Target: response regulator receiver protein from Desulfovibrionales, MNATRPMVLILDDEERIRELLIDYLGDYDEFDLVGAGSAEEALGLLARQPVDLCMVDIRLPGMDGAAFILAARESGLCPRFIVHTGSVGLALTEEMRGVGLTRDDVFLKPADIDKILERIRERLRTPVHGED

Starting binder: MDEEEEYAFKRMIFNIILKKFKRGRRKGRGDASLEDLKREFKKYGLEDFDKEELEEEVEKLLQ

This is the structural model for those sequences.
Amino acid sequence: MNATRPMVLILDDEERIRELLIDYLGDYDEFDLVGAGSAEEALGLLARQPVDLCMVDIRLPGMDGAAFILAARESGLCPRFIVHTGSVGLALTEEMRGVGLTRDDVFLKPADIDKILERIRERLRTPVHGED
Amino acid sequence: MDEEEEYAFKRMIFNIILKKFKRGRRKGRGDASLEDLKREFKKYGLEDFDKEELEEEVEKLLQ
């Protein structure tokens, strides 16, 4: 079996959060990670390279994270999403459930990063074939 | 940024930095010193954030 590492995209407009997440999660040597500071940048990255999972902050300038998830899913650019947001009132919307997000995929800041890591591992082990 | 968002931001960074420090010590990277931890917190503007918790966690690590 080829030991190809999954690619995880971190979409967060706060540069320090993005850098810290990439550094922390990267130390486990289980994933390759790439960051984007805007939804537009993230869509550009997705168009150029395979990404296995996106961790998405909902509150973004310009296109917000919910719109990004819908656009990326509609275009077939990324199969898996986790939400990492500071919005207390954000619950799963009907649209988000339609793209396969569950309550276990939504983390409110300041969530325990090790719980997020555990969920990333779990999602990456779940095949997407036949889930269209 | 409102007060609730600012706190969440600082708490998240604090928790991650502390976890990285603890992880480094467990892997036998003995150069992960208290000075390095304090430098990281200062880098993010957290030198005064939750000092009581920081002191407690440092005390645990020195035992």

Both the structures and the outcomes below were computed rather than measured, so real binding may differ from what these model predictions suggest.

### Trial 1: M12E

Engagement of the target by the M12E variant intensified, according to the prediction, and the mutation was carried into the parent. Position 12 lies on the binder's first helix, facing the target's I17, strand residue H84 and the loop at K109 and P110. M12 had only packed there. E12 kept the contacts with I17, H84 and P110, gave up K109, and touched A111. It also formed hydrogen bonds to H84 and to the backbone of A111. A polar side chain probably suits this spot because it offers polar partners that methionine cannot satisfy.

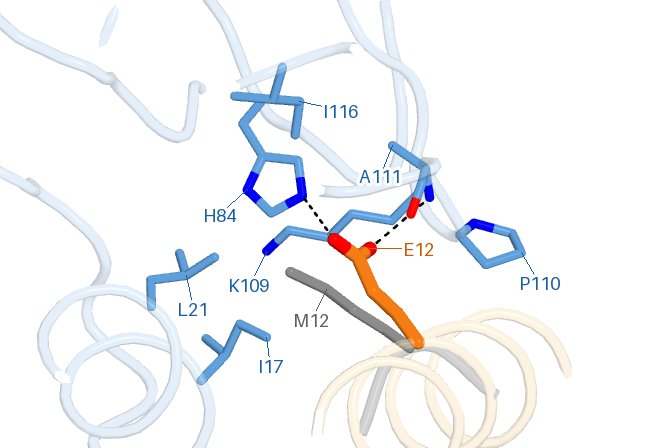
Close-up of M12E with the old side chain in gray, the new one in orange and the target's residues in blue, including I17, H84, K109, P110 and A111. Only one of the repeated predictions is pictured each time, with dashes for its possible hydrogen bonds; the text follows the consensus of the predictions, so the two can differ.

### Trial 2: K19A, K20I and Y44F

The variant with K19A, K20I and Y44F behaved as a compromised binder in the prediction, so the parent stayed as it was. K19 and K20 sit late in helix 1, and Y44 is on helix 2. K19 had packed on the target's Y24 and I113 and made salt bridges with D112 and D114; A19 kept only Y24. I20 packed on the target's D23 and Y24 but lost K20's salt bridge with D23. F44 still packed on R16 and L20, without the hydrogen bond that residue 44's backbone had made to R16. Losing positive charge beside acidic residues is a likely cause, though three mutations came together and none can be blamed alone.

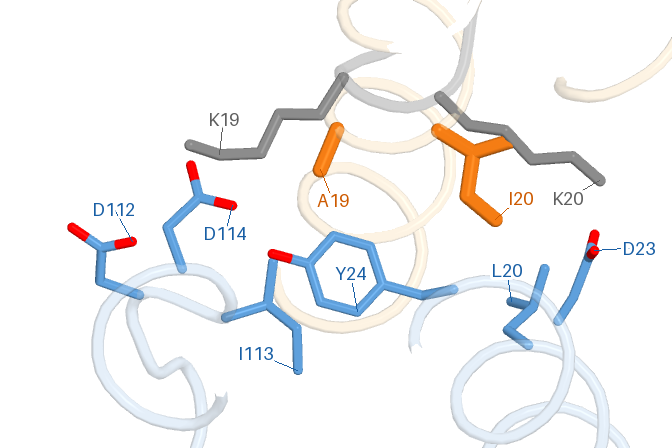
Close-up of K19A and K20I near the target's D23, Y24, D112, I113 and D114.

### Trial 3: F9L

The complex between the target and the F9L variant was predicted to bind more tightly than the parent, and L9 was carried forward. Residue 9 is on helix 1, against the target's E14 and I17. Both the phenylalanine and the smaller leucine packed on those same two residues, and no other contact changed. The contacts therefore do not explain the gain. Leucine is still greasy enough to suit I17, but why it should do better than phenylalanine remains open.

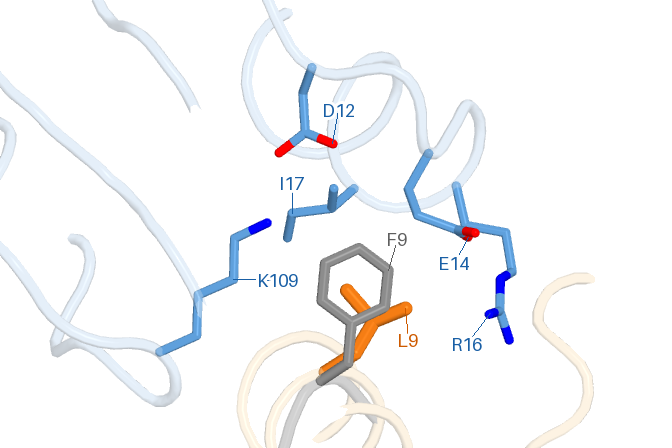
Close-up of F9L beside the target's E14, R16, I17 and K109.

### Trial 4: K19A

Consider K19A, now on its own. Relative to the parent, the affinity of this binder for the target was lowered in the model, and K19 was kept. The alanine held on to Y24 but lost the contact with I113 and both salt bridges, to D112 and D114. Elsewhere, the binder's E6 lost a salt bridge with the target's R16, and I16 traded its contact with Y24 for one with L21. The simplest inference is that alanine, short and uncharged, could not replace a lysine placed between two acids.

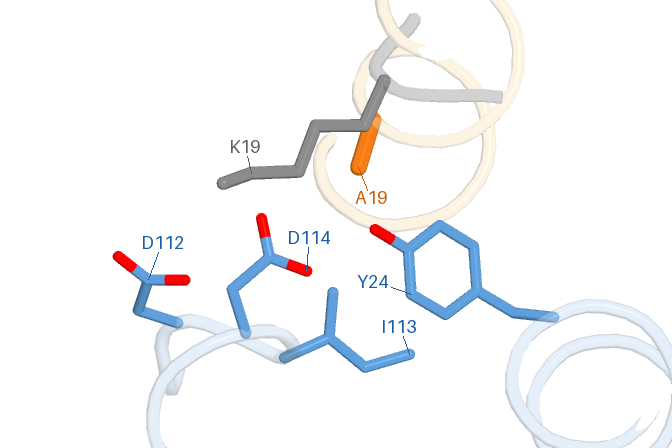
Close-up of K19A near the target's Y24, D112, I113 and D114.

### Trial 5: I16S, R23D and Y44F

Logged next were I16S, R23D and Y44F together. Predicted affinity for the target: much worsened, and the parent was retained. I16, in the middle of helix 1, had packed on the target's L20, Y24 and I113; S16 made hydrogen bonds to Y24 and D114 instead. R23, near the end of that helix, had paired with the target's D27 and formed a hydrogen bond to Y28, whereas the binder's new D23 held no steady contact. F44 moved onto the target's D23, Y24 and D27 as the whole binder shifted. An acidic side chain is a poor match for a neighborhood containing D27, which may have contributed, but the trial does not separate the three mutations.

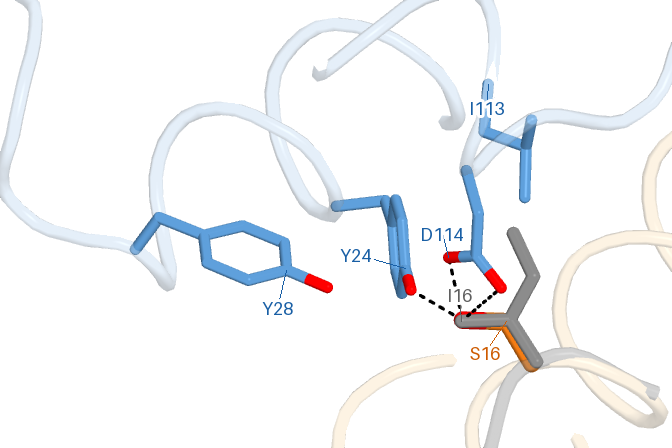
Close-up of I16S, with the old binder laid onto the new pose, near the target's Y24, Y28, I113 and D114.

### Trial 6: E12Q

Engagement of the target by the E12Q variant persisted essentially unchanged in the prediction, and the parent kept E12. Glutamine is close to glutamate in size but carries no charge. Q12 preserved the hydrogen bonds to H84 and to the backbone of A111, along with packing on H84, P110 and A111. It lost contact with I17, which the binder's I13 picked up. This suggests that hydrogen bonding at position 12 matters more than negative charge.

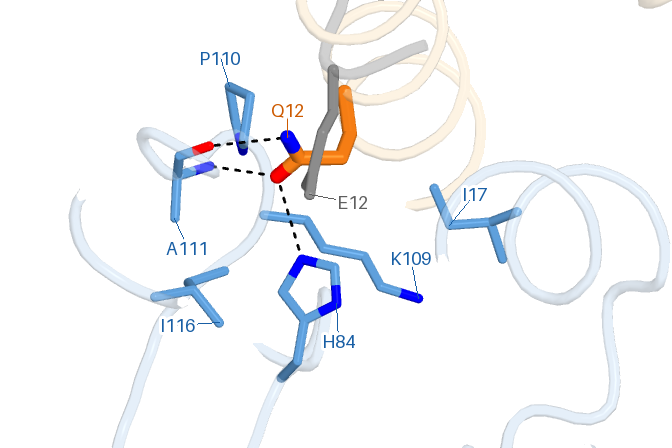
Close-up of E12Q near the target's I17, H84, K109, P110 and A111.

### Trial 7: K22R

Variant K22R behaved as a binder equivalent to the parent, as far as the model could tell, and the parent was not changed. Position 22 is on helix 1, but neither the lysine nor the arginine had a steady contact with the target. The mutation also preserved the positive charge. With nothing altered at the interface, an even result is what one would expect.

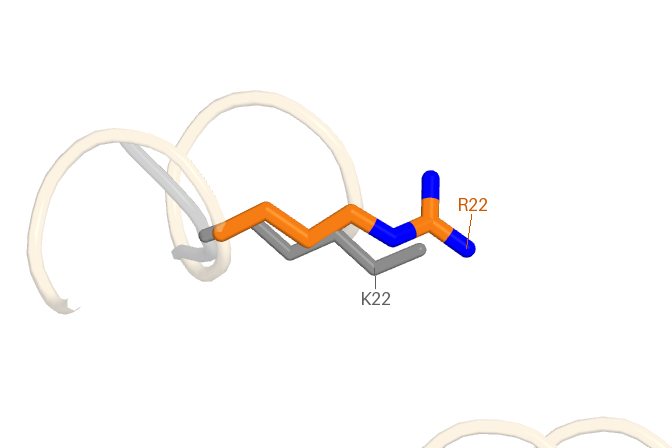
Close-up of K22R, with no target residue near enough to be drawn.

### Trial 8: I13L, K19A and K20I

The complex between the target and the variant carrying I13L, K19A and K20I was predicted to bind less tightly than the parent, which stayed in place. I13, on helix 1, had packed on the target's R16 and L20; L13 kept both and added I17. A19 again lost I113 and the salt bridges with D112 and D114, while I20 gave up the one with D23. The binder's loop residue R29 gained a salt bridge with D27. Since K19A alone had also done worse, the missing lysine probably contributed, but the separate effects of I13L and K20I cannot be read from this set.

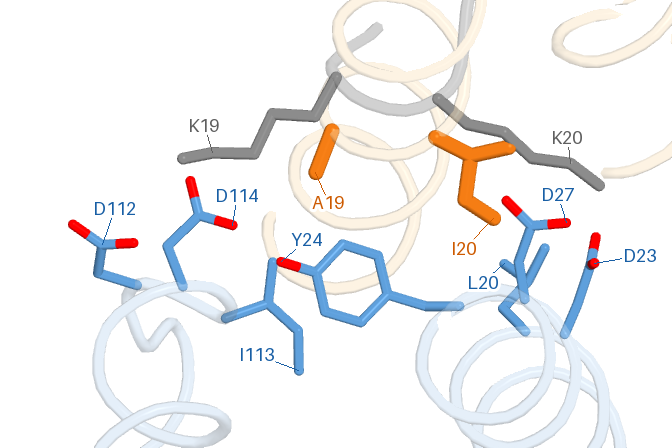
Close-up of K19A and K20I near the target's L20, D23, Y24, D27, D112, I113 and D114.

### Trial 9: A8I, I13L and K22R

Consider A8I, I13L and K22R together. Relative to the parent, the affinity of this binder for the target was raised in the model, and all three mutations were carried forward. On helix 1, A8 had touched only K109; the larger I8 reached P110 as well. L13 packed on I17 in addition to R16 and L20. R22 still made no steady contact, and K22R alone had been neutral. Broader greasy contact from I8 and L13 is a reasonable explanation, though the trial cannot divide the gain between them. R29 also paired with D27, while the binder's E40 came close to the target's D23, a pairing of like charges.

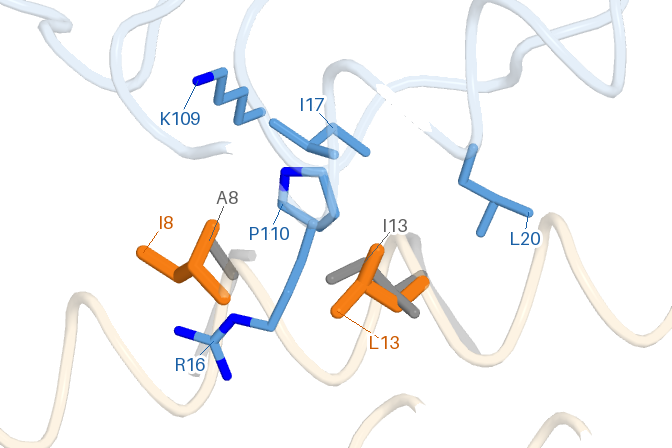
Close-up of A8I and I13L near the target's R16, I17, L20, K109 and P110.

### Trial 10: K19A

Logged again, on the new parent: K19A. Predicted affinity for the target: worsened, so lysine remained. In this parent K19 packed on Y24, I113 and D114 and paired with D112 and D114. Alanine retained only the contact with Y24. E6 lost its salt bridge with R16, and I8 lost P110. The result matched the earlier test of this mutation, again pointing to lysine's length and charge.

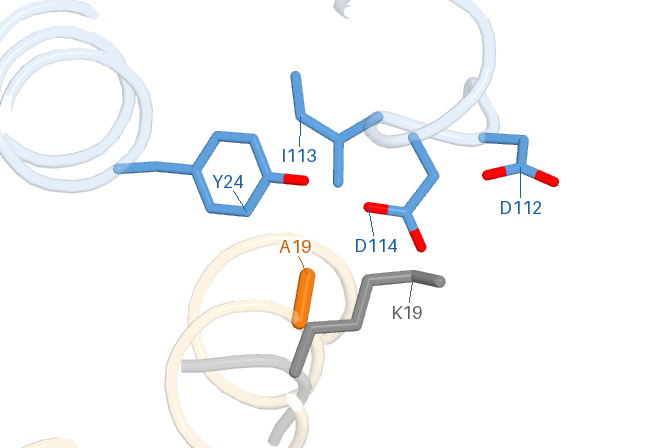
Close-up of K19A near the target's Y24, D112, I113 and D114.

### Trial 11: K19A, K20I and Y44F

Engagement of the target by the K19A, K20I and Y44F variant waned in the prediction, and the parent was unchanged. A19 gave up both acidic partners, D112 and D114, and I20 lost the salt bridge with the target's D23 while packing on D23 and Y24. F44 packed on R16 and L20 just as Y44 had. The loss of K19 probably accounts for part of the decline, since K19A alone had lowered predicted affinity in this same parent. What the other two mutations added is uncertain.

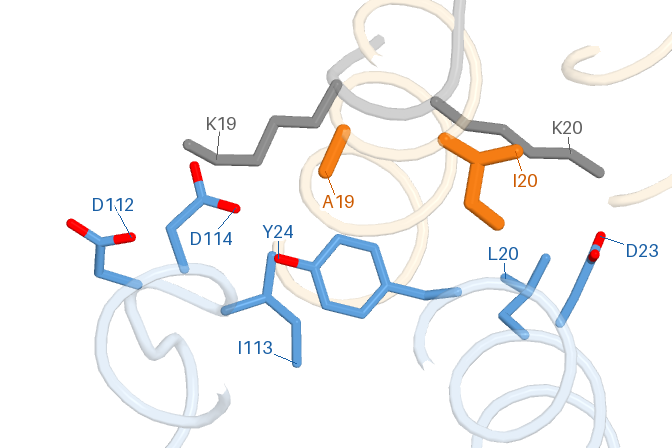
Close-up of K19A and K20I near the target's L20, D23, Y24, D112, I113 and D114.

### Trial 12: F41L

Variant F41L behaved as a binder equivalent to the parent in the model, and F41 was kept. This helix 2 position had no steady target contact with either side chain. The one change at the interface was an exchange of partners: the binder's K27 took over the salt bridge with the target's D27 from R29. One positive residue replaced another, which fits the even outcome.

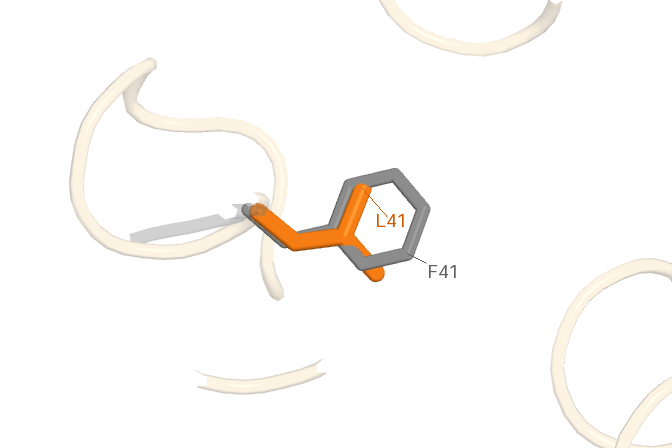
Close-up of F41L, with no target residue near enough to be drawn.

### Trial 13: R11S

The complex between the target and the R11S variant was predicted to bind less tightly than the parent, so R11 stayed. Residue 11 is on helix 1, over the target's P110. Both side chains packed on that proline, but serine is much shorter and probably covers less of it. Other contacts moved too: E6 lost R16, I8 lost P110, and E12 lost its packing on A111.

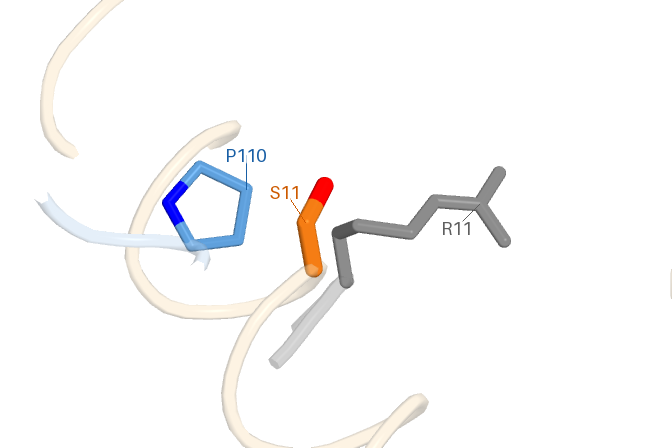
Close-up of R11S beside the target's P110.

### Trial 14: Y44F

Consider Y44F, this time alone. Relative to the parent, the affinity of this binder for the target was neither raised nor lowered in the prediction, and the parent kept Y44. F44 packed on R16 and L20 as the tyrosine had, and added E19. Nearby, the binder's K43 gained a salt bridge with E19. The aromatic ring seems to do the work here, with tyrosine's hydroxyl dispensable.

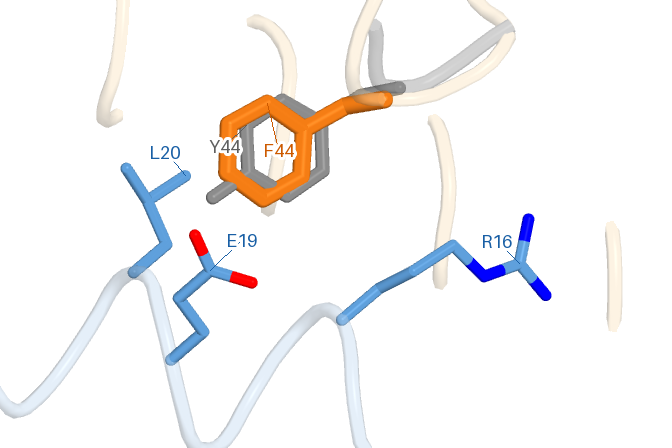
Close-up of Y44F near the target's R16, E19 and L20.

### Trial 15: K19V

Logged: K19V. Predicted affinity for the target: worsened by a large margin, and the lysine was retained. Unlike alanine, V19 kept packing on I113 as well as Y24. It still lost the salt bridges with D112 and D114. Greasy contact evidently did not compensate in the model, which strengthens the inference that positive charge matters at this position.

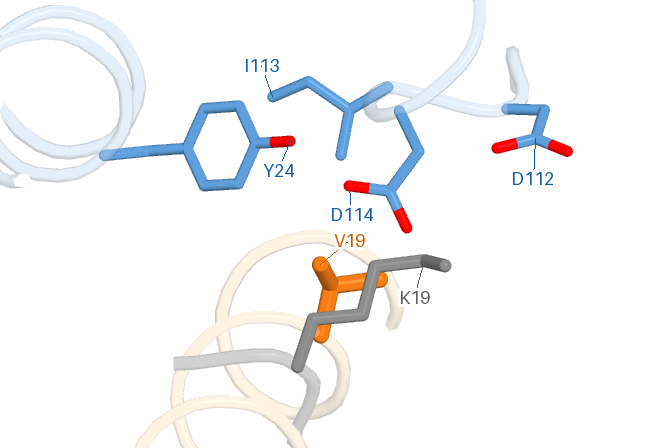
Close-up of K19V near the target's Y24, D112, I113 and D114.

### Trial 16: L9F, E12V and E40V

Engagement of the target by the L9F, E12V and E40V variant waned in the prediction, leaving the parent as it was. F9 packed on R16 in addition to E14 and I17. V12 packed on I17, K109 and P110, but lost the hydrogen bonds to H84 and to the backbone of A111. On helix 2, V40 removed the like-charge approach to the target's D23 and made no steady contact. The missing hydrogen bonds at position 12 are a plausible cause, though the three effects cannot be separated.

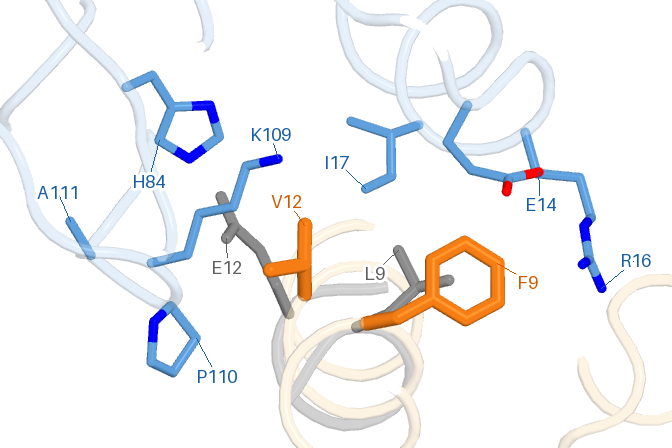
Close-up of L9F and E12V near the target's E14, R16, I17, H84, K109, P110 and A111.

### Trial 17: K20P

Variant K20P behaved as a severely compromised binder in the model, and K20 was kept. P20 still packed on Y24 but had no salt bridge with the target's D23. E6 lost its pairing with R16, and I8 its contact with P110. Proline also tends to disrupt helices, and position 20 lies within one, so the damage may extend beyond the lost charge.

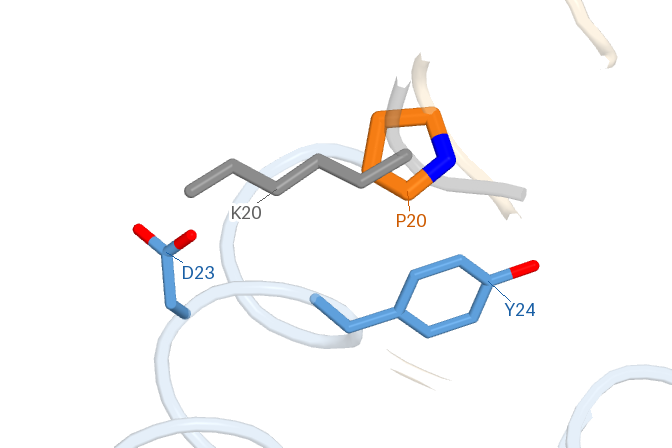
Close-up of K20P near the target's D23 and Y24.

### Trial 18: R11L

The complex between the target and the R11L variant was predicted to bind less tightly than the parent, and R11 remained. L11 made only marginal contact with P110. Leucine is greasy, but it is shorter than arginine, and reach may be what counts at this position. Elsewhere K43 gained a salt bridge with E19, which did not offset the loss.

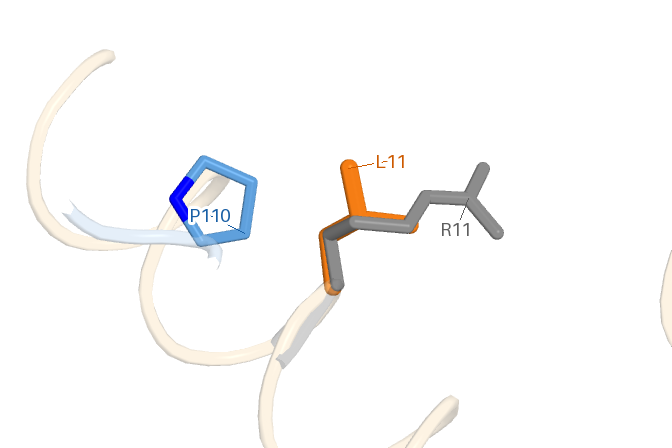
Close-up of R11L beside the target's P110.

### Trial 19: E12Y, I16V and R23I

Consider E12Y, I16V and R23I together. Relative to the parent, the affinity of this binder for the target was greatly lowered in the prediction, and none was adopted. Y12 kept a hydrogen bond to H84 but lost the one to the backbone of A111. V16 packed on the same L20, Y24 and I113 as I16. I23 touched only Y24, losing the salt bridge with D27 and the hydrogen bonds to Y28 and to the backbone of Y24. An uncharged side chain cannot pair with D27, so R23I is a likely contributor, though not an isolated one.

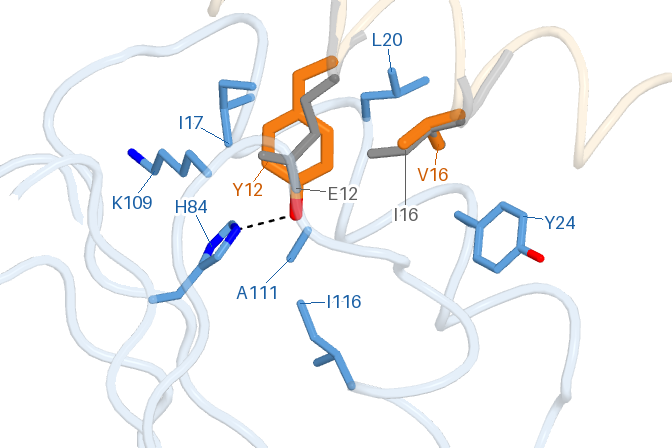
Close-up of E12Y and I16V near the target's I17, L20, Y24, H84, K109 and A111.

### The overall best

The best design was the one from trial 9, which carries A8I, F9L, M12E, I13L and K22R. It was predicted to bind far more tightly than the starting binder.

Final binder: MDEEEEYILKRELFNIILKKFRRGRRKGRGDASLEDLKREFKKYGLEDFDKEELEEEVEKLLQ

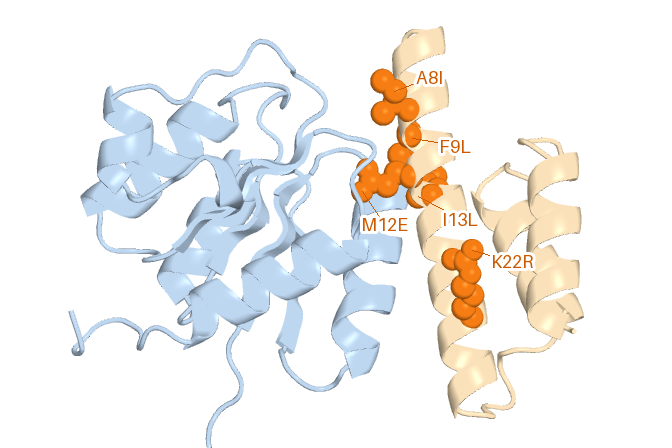
The whole final complex, with the target in pale blue, the binder in pale orange and the side chains that differ from the start as orange spheres.

### What this target wants from a binder

The predictions favor a helix with a greasy face and well-placed charges. Positions 8, 9, 13 and 16 supply the greasy contacts, around I17, L20, Y24, I113 and P110. Leucine did better than phenylalanine at 9 when tested alone. Isoleucine at 8 and leucine at 13 are favored only as a pair, alongside a neutral K22R. Isoleucine at 16 was never tested by itself.

Position 12 favors a side chain that can form hydrogen bonds with H84 and the backbone of A111; glutamate and glutamine served equally well. Position 19 has the clearest demand: a lysine facing D112 and D114, since alanine and valine both did worse alone. Lysine at 20, facing D23, is also favored. Proline there was very costly, while isoleucine was tried only alongside K19A. Arginine at 23, beside D27 and Y28, looks valuable, but it was replaced only in groups. Position 11 favors arginine over serine or leucine, and 44 accepts either tyrosine or phenylalanine.

What to avoid, by these predictions, is removing positive charge near the target's acidic residues, placing proline within the binding helix, or giving up the hydrogen bonds at position 12. Positions 22 and 41, which do not touch the target, tolerated the conservative changes tried there.